# Mutating a nanobody against AllR

The target is the IclR-ED domain of the HTH-type transcriptional repressor AllR from Escherichia coli.

Target sequence: VLSVAGPFMRRLMLLSGETVNVAIRNGNEAVLIGQLECKSMVRMCAPLGSRLPLHASGAGKALLYPLAEEELMSIILQTGLQQFTPTTLVDMPTLLKDLEQARELGYTVDKEEHVVGLNCIASAIYDDVGSVVAAISISGPSSRLTEDRFVSQGELVRDTARDISTALGL

Starting nanobody binder, numbered sequentially along its chain: QVQLQESGGGLVQAGGSLRLSCTTSGRTSRIRVLSWFRQAPGEEREFVGAIELSDGSTYYADSVKGRFTISRDNAKNTFYLQMNSLKTEDTAVYYCAAGKTIDGYKRASQYQYWGQGTQVTVSS

This is the structural model for those sequences.
Amino acid sequence: VLSVAGPFMRRLMLLSGETVNVAIRNGNEAVLIGQLECKSMVRMCAPLGSRLPLHASGAGKALLYPLAEEELMSIILQTGLQQFTPTTLVDMPTLLKDLEQARELGYTVDKEEHVVGLNCIASAIYDDVGSVVAAISISGPSSRLTEDRFVSQGELVRDTARDISTALGL
Amino acid sequence: QVQLQESGGGLVQAGGSLRLSCTTSGRTSRIRVLSWFRQAPGEEREFVGAIELSDGSTYYADSVKGRFTISRDNAKNTFYLQMNSLKTEDTAVYYCAAGKTIDGYKRASQYQYWGQGTQVTVSS
Repeated sequence: VLSVAGPFMRRLMLLSGETVNVAIRNGNEAVLIGQLECKSMVRMCAPLGSRLPLHASGAGKALLYPLAEEELMSIILQTGLQQFTPTTLVDMPTLLKDLEQARELGYTVDKEEHVVGLNCIASAIYDDVGSVVAAISISGPSSRLTEDRFVSQGELVRDTARDISTALGL
Repeated sequence: QVQLQESGGGLVQAGGSLRLSCTTSGRTSRIRVLSWFRQAPGEEREFVGAIELSDGSTYYADSVKGRFTISRDNAKNTFYLQMNSLKTEDTAVYYCAAGKTIDGYKRASQYQYWGQGTQVTVSS
């Protein structure tokens, strides 16, 4: 994924003005494997190899929404729904509704659900057989990546993820 | 790769019923979702409904809920759109489509394979 994603990550960073991340699922967590920091002094930044909760992070939710319901339920039963912030989705019906909306839209929205002050928008990347293999995201301060930008930025992240998936053979 | 062929279109009076068929062939093992779209003259393609192949879940546009039903016959490699209580606004060319992924299932741009379309005309 990373060997293909570089040019798309750069374009997304420039167009969004926010830090771009690529994450994969490792067991019951998302693992950050790529990052291209935006140029703003106030910005999201995390070490590669950082682990994120699947249910409470934009990238994590993007690794979940494509899964068949049986697999999704199995994962959530193992992880539980730990609360990280006041806005974390901590019950199954609420999470499932959020993931269904993400399936419909093609992107997830993490409105300070993992870290107060940080919003994230993410979308799934697929391999040539239609299996989710990674998520790409933008992340930034909630004061800059504001709700009124969620639709336009979500479409940009979604279209970027689709371009990467196409380059992988989808 | 994947080939899709619609059939069953035609002229029907308002209040009537019609059943469309879509036969699939080729490398179908990669297909996650099968969908129906429609296009009226001068309009963009509009999502009608979909079936997710992993669990059989069906989804419908609000404008057709309760009137249209998607079903599938795996032995014939065919899926169907049963259209009941037809209205003049249902008049359109209907297309079947197949996608490798479930995300964005209501957007035509997310589908990799398309049939040629079949005309449905509902007269008053």

All structures and outcomes here are computed predictions, not measurements.

## I102W, K106R and R107Q

Compared with the running best, here the starting binder, does I102W/K106R/R107Q improve predicted binding?

Prediction: No, binding declines. Binder W102 rests on target R103 as isoleucine does, and binder R106 keeps the salt bridge to target E104 but loses the packing. R107Q removes a positive charge near target R158, yet gives up hydrogen bonds to the target backbone at E104 and L105. These losses may outweigh the relief from repulsion.

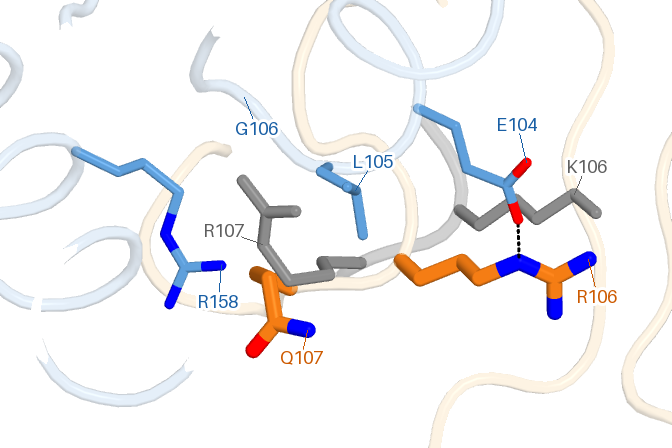
R107Q and K106R near target E104, L105 and R158, with old side chains gray, new ones orange and target residues blue. Dashes in these pictures mark polar contacts in a single prediction; a bond that most other predictions lack is treated as absent in the text.

## S54G, T101I and G104A

Should S54G/T101I/G104A be expected to gain binding?

Prediction: Yes, it gains binding and becomes the running best. Binder I101 lies against target Y126 and L170 as threonine does, and a fully nonpolar side chain plausibly suits them better. Binder A104 keeps the backbone hydrogen bond to target R103, while S54G surrenders only a glancing contact with target A68. No mutation can be credited alone.

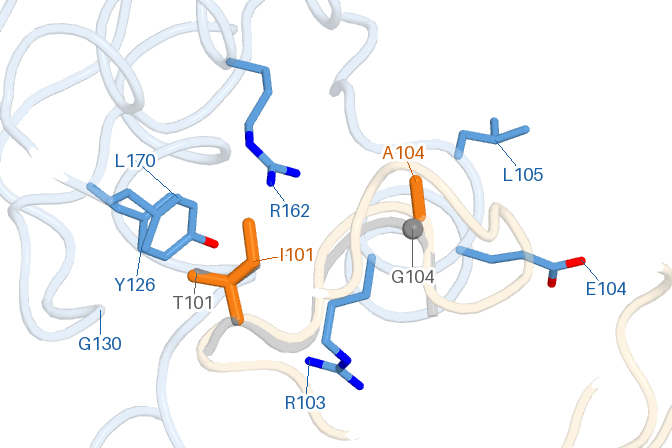
T101I and G104A with target R103, Y126 and L170.

## I101F, A104G and R107K

Is I101F/A104G/R107K predicted to improve on the running best?

Prediction: No, it is a step backward. Binder F101 additionally reaches target R162 and S165, and binder G104 adds a backbone hydrogen bond to target E104. However, R107K trades packing on target R158 and a salt bridge to D159 for a bridge to target E155, and binder R32 loses its hydrogen bond to the target's P66 backbone. New contacts need not mean a better fit.

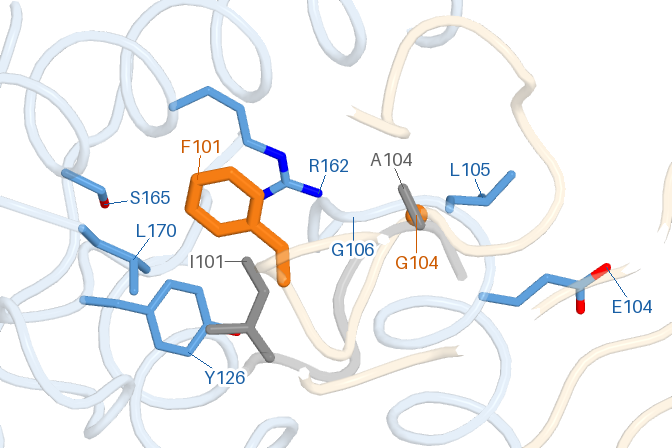
I101F and A104G with target E104, Y126, R162 and S165.

## R32M, A104T, K106R and S109E

Does R32M/A104T/K106R/S109E improve modelled binding over the running best?

Prediction: No, binding declines sharply. The variant has no reliable placement, so contacts cannot explain the result. Methionine cannot reproduce binder R32's side-chain hydrogen bond to target P66, one possible contributor.

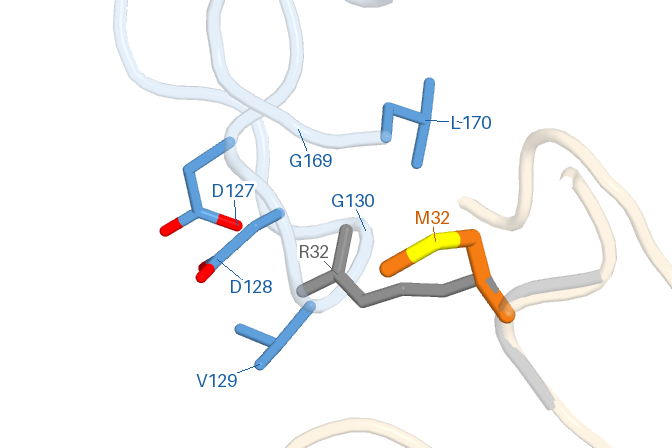
R32M near target D128, V129 and L170, with the old binder laid onto the new pose.

## R32I, S109Q and Q112Y

Should R32I/S109Q/Q112Y count as a predicted gain-of-binding variant?

Prediction: No, it loses binding heavily. R32I removes the hydrogen bond to the target's P66 backbone and offers no lasting contact instead. Binder Q109 no longer touches target R162, and binder Y112 only grazes it. The missing arginine may matter more than gains elsewhere, such as binder Y59 meeting target E100.

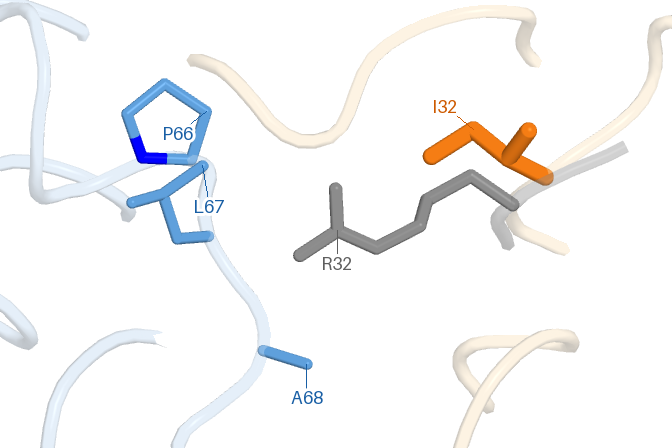
R32I beside target P66, L67 and A68.

## A104Y, K106Q and S109D

Is A104Y/K106Q/S109D expected to be an improvement on the running best?

Prediction: No, it is a large step backward. Binder Y104 leans on target E104 but loses the backbone bond to target R103. K106Q abolishes the salt bridge to target E104, and binder D109 brings negative charge near target D159. The whole binder shifts, perhaps to accommodate the bulky tyrosine.

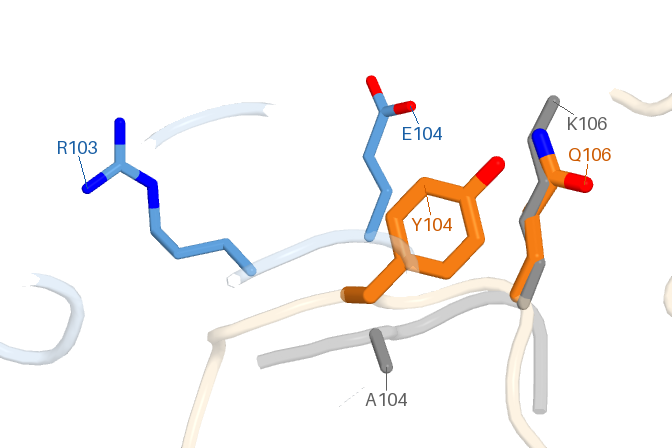
A104Y and K106Q near target R103 and E104, with the old binder laid onto the new pose.

## A104G, Y105F and R107K

Against the running best, does A104G/Y105F/R107K improve computed binding?

Prediction: No, binding declines. Binder G104 retains its backbone bond to target R103, which binder F105 now also touches. Binder K107, however, loses the salt bridge to target D159 and only skims target R158, while binder D103 loses its hydrogen bond to target Y126. Glycine's flexibility might loosen the loop.

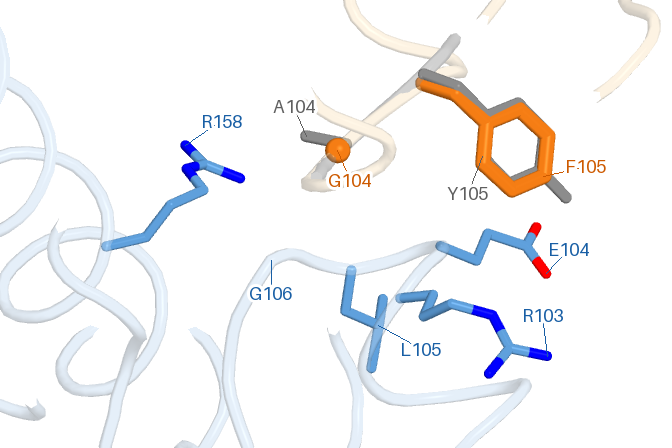
A104G and Y105F with target R103 and E104.

## I101F, A104G, S109E and Q110Y

Should I101F/A104G/S109E/Q110Y be expected to gain binding?

Prediction: No, it loses a great deal. Binder Y110 hydrogen-bonds to target R158 and D159, and binder F101 spreads onto target R162 and S165. Meanwhile, binder R32 and D103 lose their hydrogen bonds to target P66 and Y126 respectively, and binder I102 leaves target R103. The new contacts seem to come at the expense of established ones.

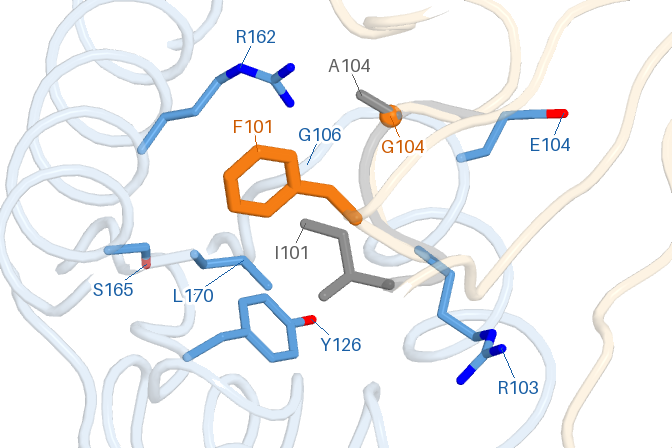
I101F and A104G with target R103, Y126, R162 and L170.

## I101F, D103S, R107K and S109E

Is I101F/D103S/R107K/S109E predicted to surpass the running best?

Prediction: No, it falls far behind, with no dependable pose from which to read contacts. In the running best, binder D103 hydrogen-bonds to target Y65 and Y126. Serine, shorter and uncharged, may be unable to engage both tyrosines.

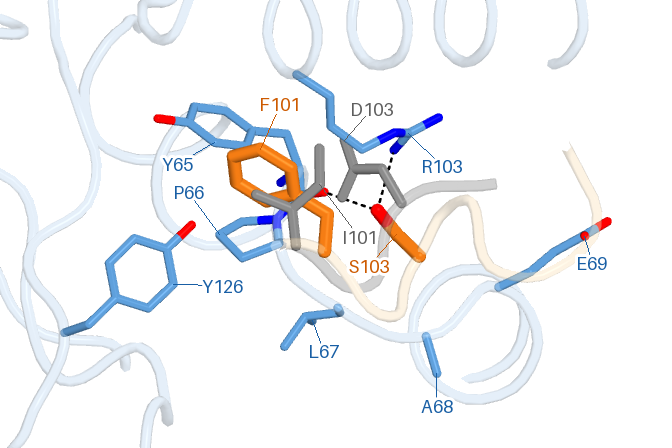
D103S and I101F near target Y65, P66 and Y126, with the old binder laid onto the new pose.

## I101W, D103S and R107K

Does I101W/D103S/R107K have better predicted binding than the running best?

Prediction: No, binding declines steeply. The placement is again uncertain, leaving the cause open. Losing the aspartate is one suspect, and tryptophan may also be too large where binder I101 meets target Y126 and L170.

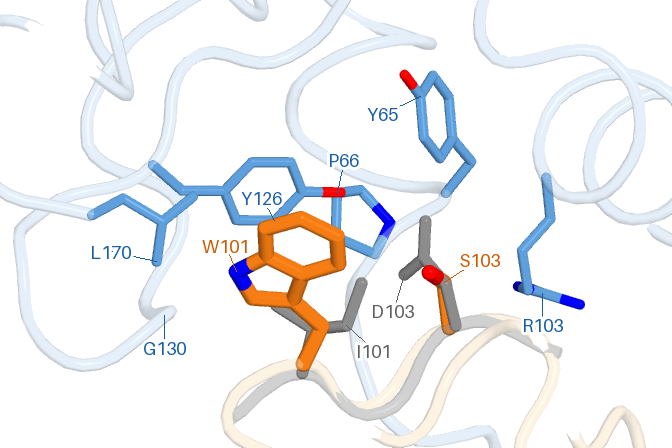
D103S and I101W near target Y65, Y126 and L170, with the old binder laid onto the new pose.

## R30V, K100R, I102Y and R107Q

Should R30V/K100R/I102Y/R107Q be considered a predicted gain in binding?

Prediction: No, it probably loses binding. R30V gives up contact with target V129. Binder R100 holds the target's D128 backbone but slips off target L170, and binder Q107 cannot keep the salt bridge to target D159. Binder Y102 still rests on target R103. Several small losses may add up.

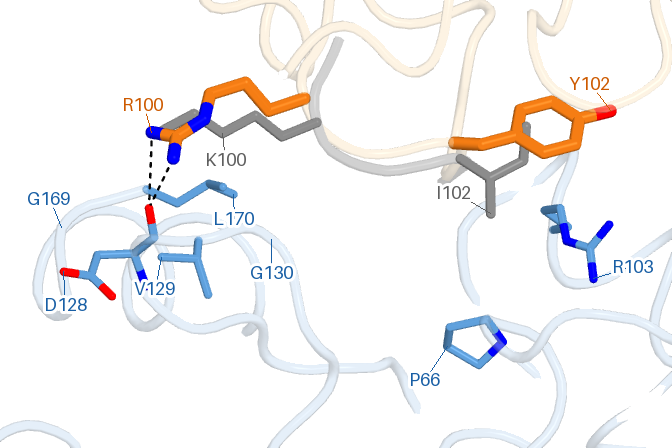
K100R and I102Y with target R103, D128 and L170.

## E52D, K100R and S109E

Is E52D/K100R/S109E expected to improve on the running best?

Prediction: Yes, it is an improvement and becomes the running best. Binder D52 forms a salt bridge with target R103, where glutamate makes no lasting contact. Binder R100 preserves lysine's contacts with target D128 and L170, while binder E109 stays clear of the target. Binder D55 also gains a hydrogen bond to the target's E69 backbone, despite their like charges. The new bridge is a plausible cause, though no variant tests it alone.

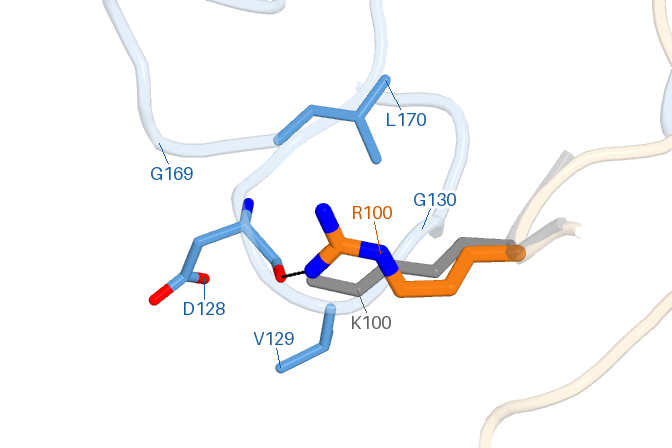
K100R with target D128, V129 and L170.

## D55G, Y105F, R107K and Q110Y

Compared with the running best, does D55G/Y105F/R107K/Q110Y improve modelled binding?

Prediction: Yes, binding improves, and these mutations carry forward. D55G removes a negative charge beside target E69, and binder G54 now bonds to that residue backbone to backbone. Binder Y110 hydrogen-bonds to target R158 and lies against both it and target R162. Binder F105 and K107 keep their predecessors' contacts. The gains apparently outweigh the loss of salt bridges from binder positions 52 and 55 to target R103.

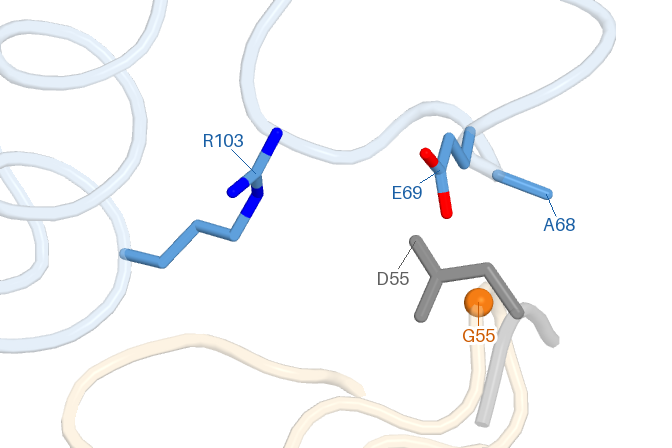
D55G beside target A68, E69 and R103.

## I101G, D103V, A104Y and F105Q

Should I101G/D103V/A104Y/F105Q be expected to gain binding?

Prediction: No, it loses binding badly and finds no trustworthy pose, so only chemistry suggests why. Glycine removes the side chain that meets target Y126 and L170, and valine cannot make aspartate's hydrogen bonds to target Y65 and Y126.

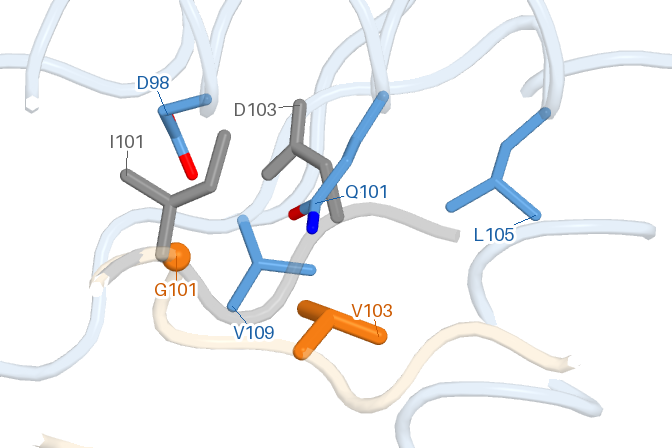
D103V and I101G near target D98, Q101 and L105, with the old binder laid onto the new pose.

## G55K, I101F and A104N

Is G55K/I101F/A104N predicted to be an improvement on the running best?

Prediction: No, it is a major step backward, and its placement is too uncertain to interpret. Every mutation adds bulk, which might disturb the binder's close backbone approaches to target E69 and R103.

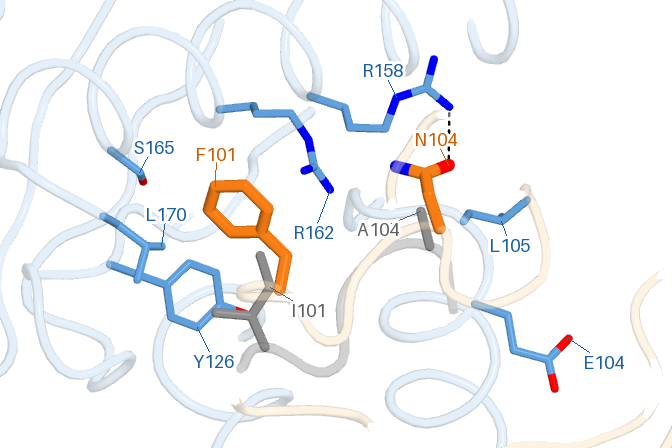
I101F and A104N with target E104, Y126 and L170.

## I101M, K106N and Y110E

Does I101M/K106N/Y110E improve computed binding over the running best?

Prediction: No, binding declines greatly. K106N reduces a salt bridge and packing with target E104 to a hydrogen bond. Binder E110 gains a salt bridge to target R162 but forfeits tyrosine's contacts with target R158. Binder M101 keeps isoleucine's partners and adds target R162, so the visible losses point toward the other mutations.

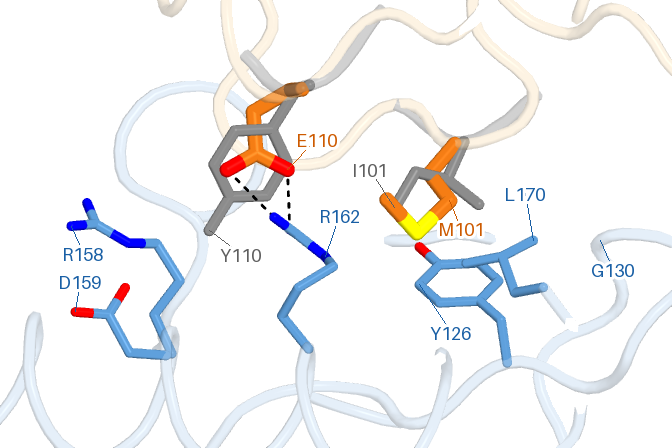
I101M and Y110E with target Y126, R158, R162 and L170.

## D52Q, G55R and R100M

Should D52Q/G55R/R100M count as a predicted gain-of-binding variant?

Prediction: No, it loses binding by a wide margin. Binder M100 touches target V129 and L170 but loses the hydrogen bond to the target's D128 backbone. Binder R55 puts positive charge near target R103, and binder G54 loses its bond to target E69. New hydrogen bonds, from binder Q52 to target R103 and binder R55 to target L67, apparently cannot compensate.

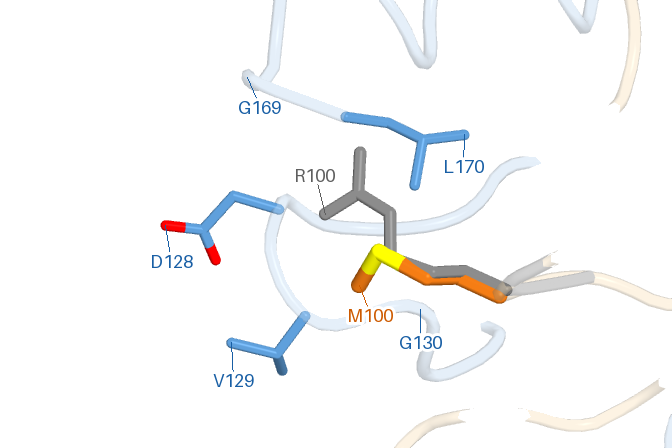
R100M with target D128, V129 and L170.

## What AllR wants from a binder

The best design overall carries E52D, S54G, D55G, K100R, T101I, G104A, Y105F, R107K, S109E and Q110Y, and is predicted to bind far better than the start.

Final sequence: QVQLQESGGGLVQAGGSLRLSCTTSGRTSRIRVLSWFRQAPGEEREFVGAIDLGGGSTYYADSVKGRFTISRDNAKNTFYLQMNSLKTEDTAVYYCAAGRIIDAFKKAEYYQYWGQGTQVTVSS

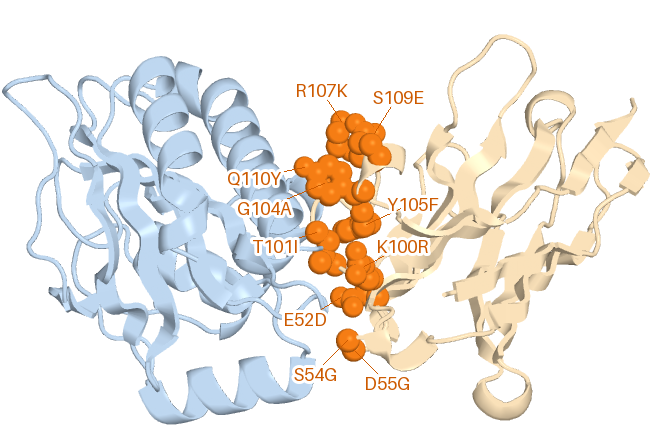
The final complex, with the target pale blue, the binder pale orange and side chains that differ from the start as orange spheres.

The predictions favor an interface carried by the binder's CDR3 loop, although grouped mutations make each preference an inference. At its center, they favor binder I101 as a medium-sized nonpolar partner for target Y126 and L170, binder D103 to hydrogen-bond with target Y65 and Y126, and a small alanine at binder 104, whose backbone meets target R103.

Around that center, they favor lysine at binder 106 for target E104, tyrosine at binder 110 against target R158 and R162, and long hydrogen-bond donors at binder 32 and 100 for the target backbone at P66 and D128. Nonpolar binder I102 and F105 cover target R103, while glycines at binder 54 and 55 appear to suit the approach to target E69.

The predictions discourage replacing binder R32, D103 or K106, moving away from isoleucine at binder 101 or alanine at 104, and putting a long positive side chain at binder 55. Extra contacts, such as those of a larger residue at binder 101, are not enough by themselves to improve predicted binding.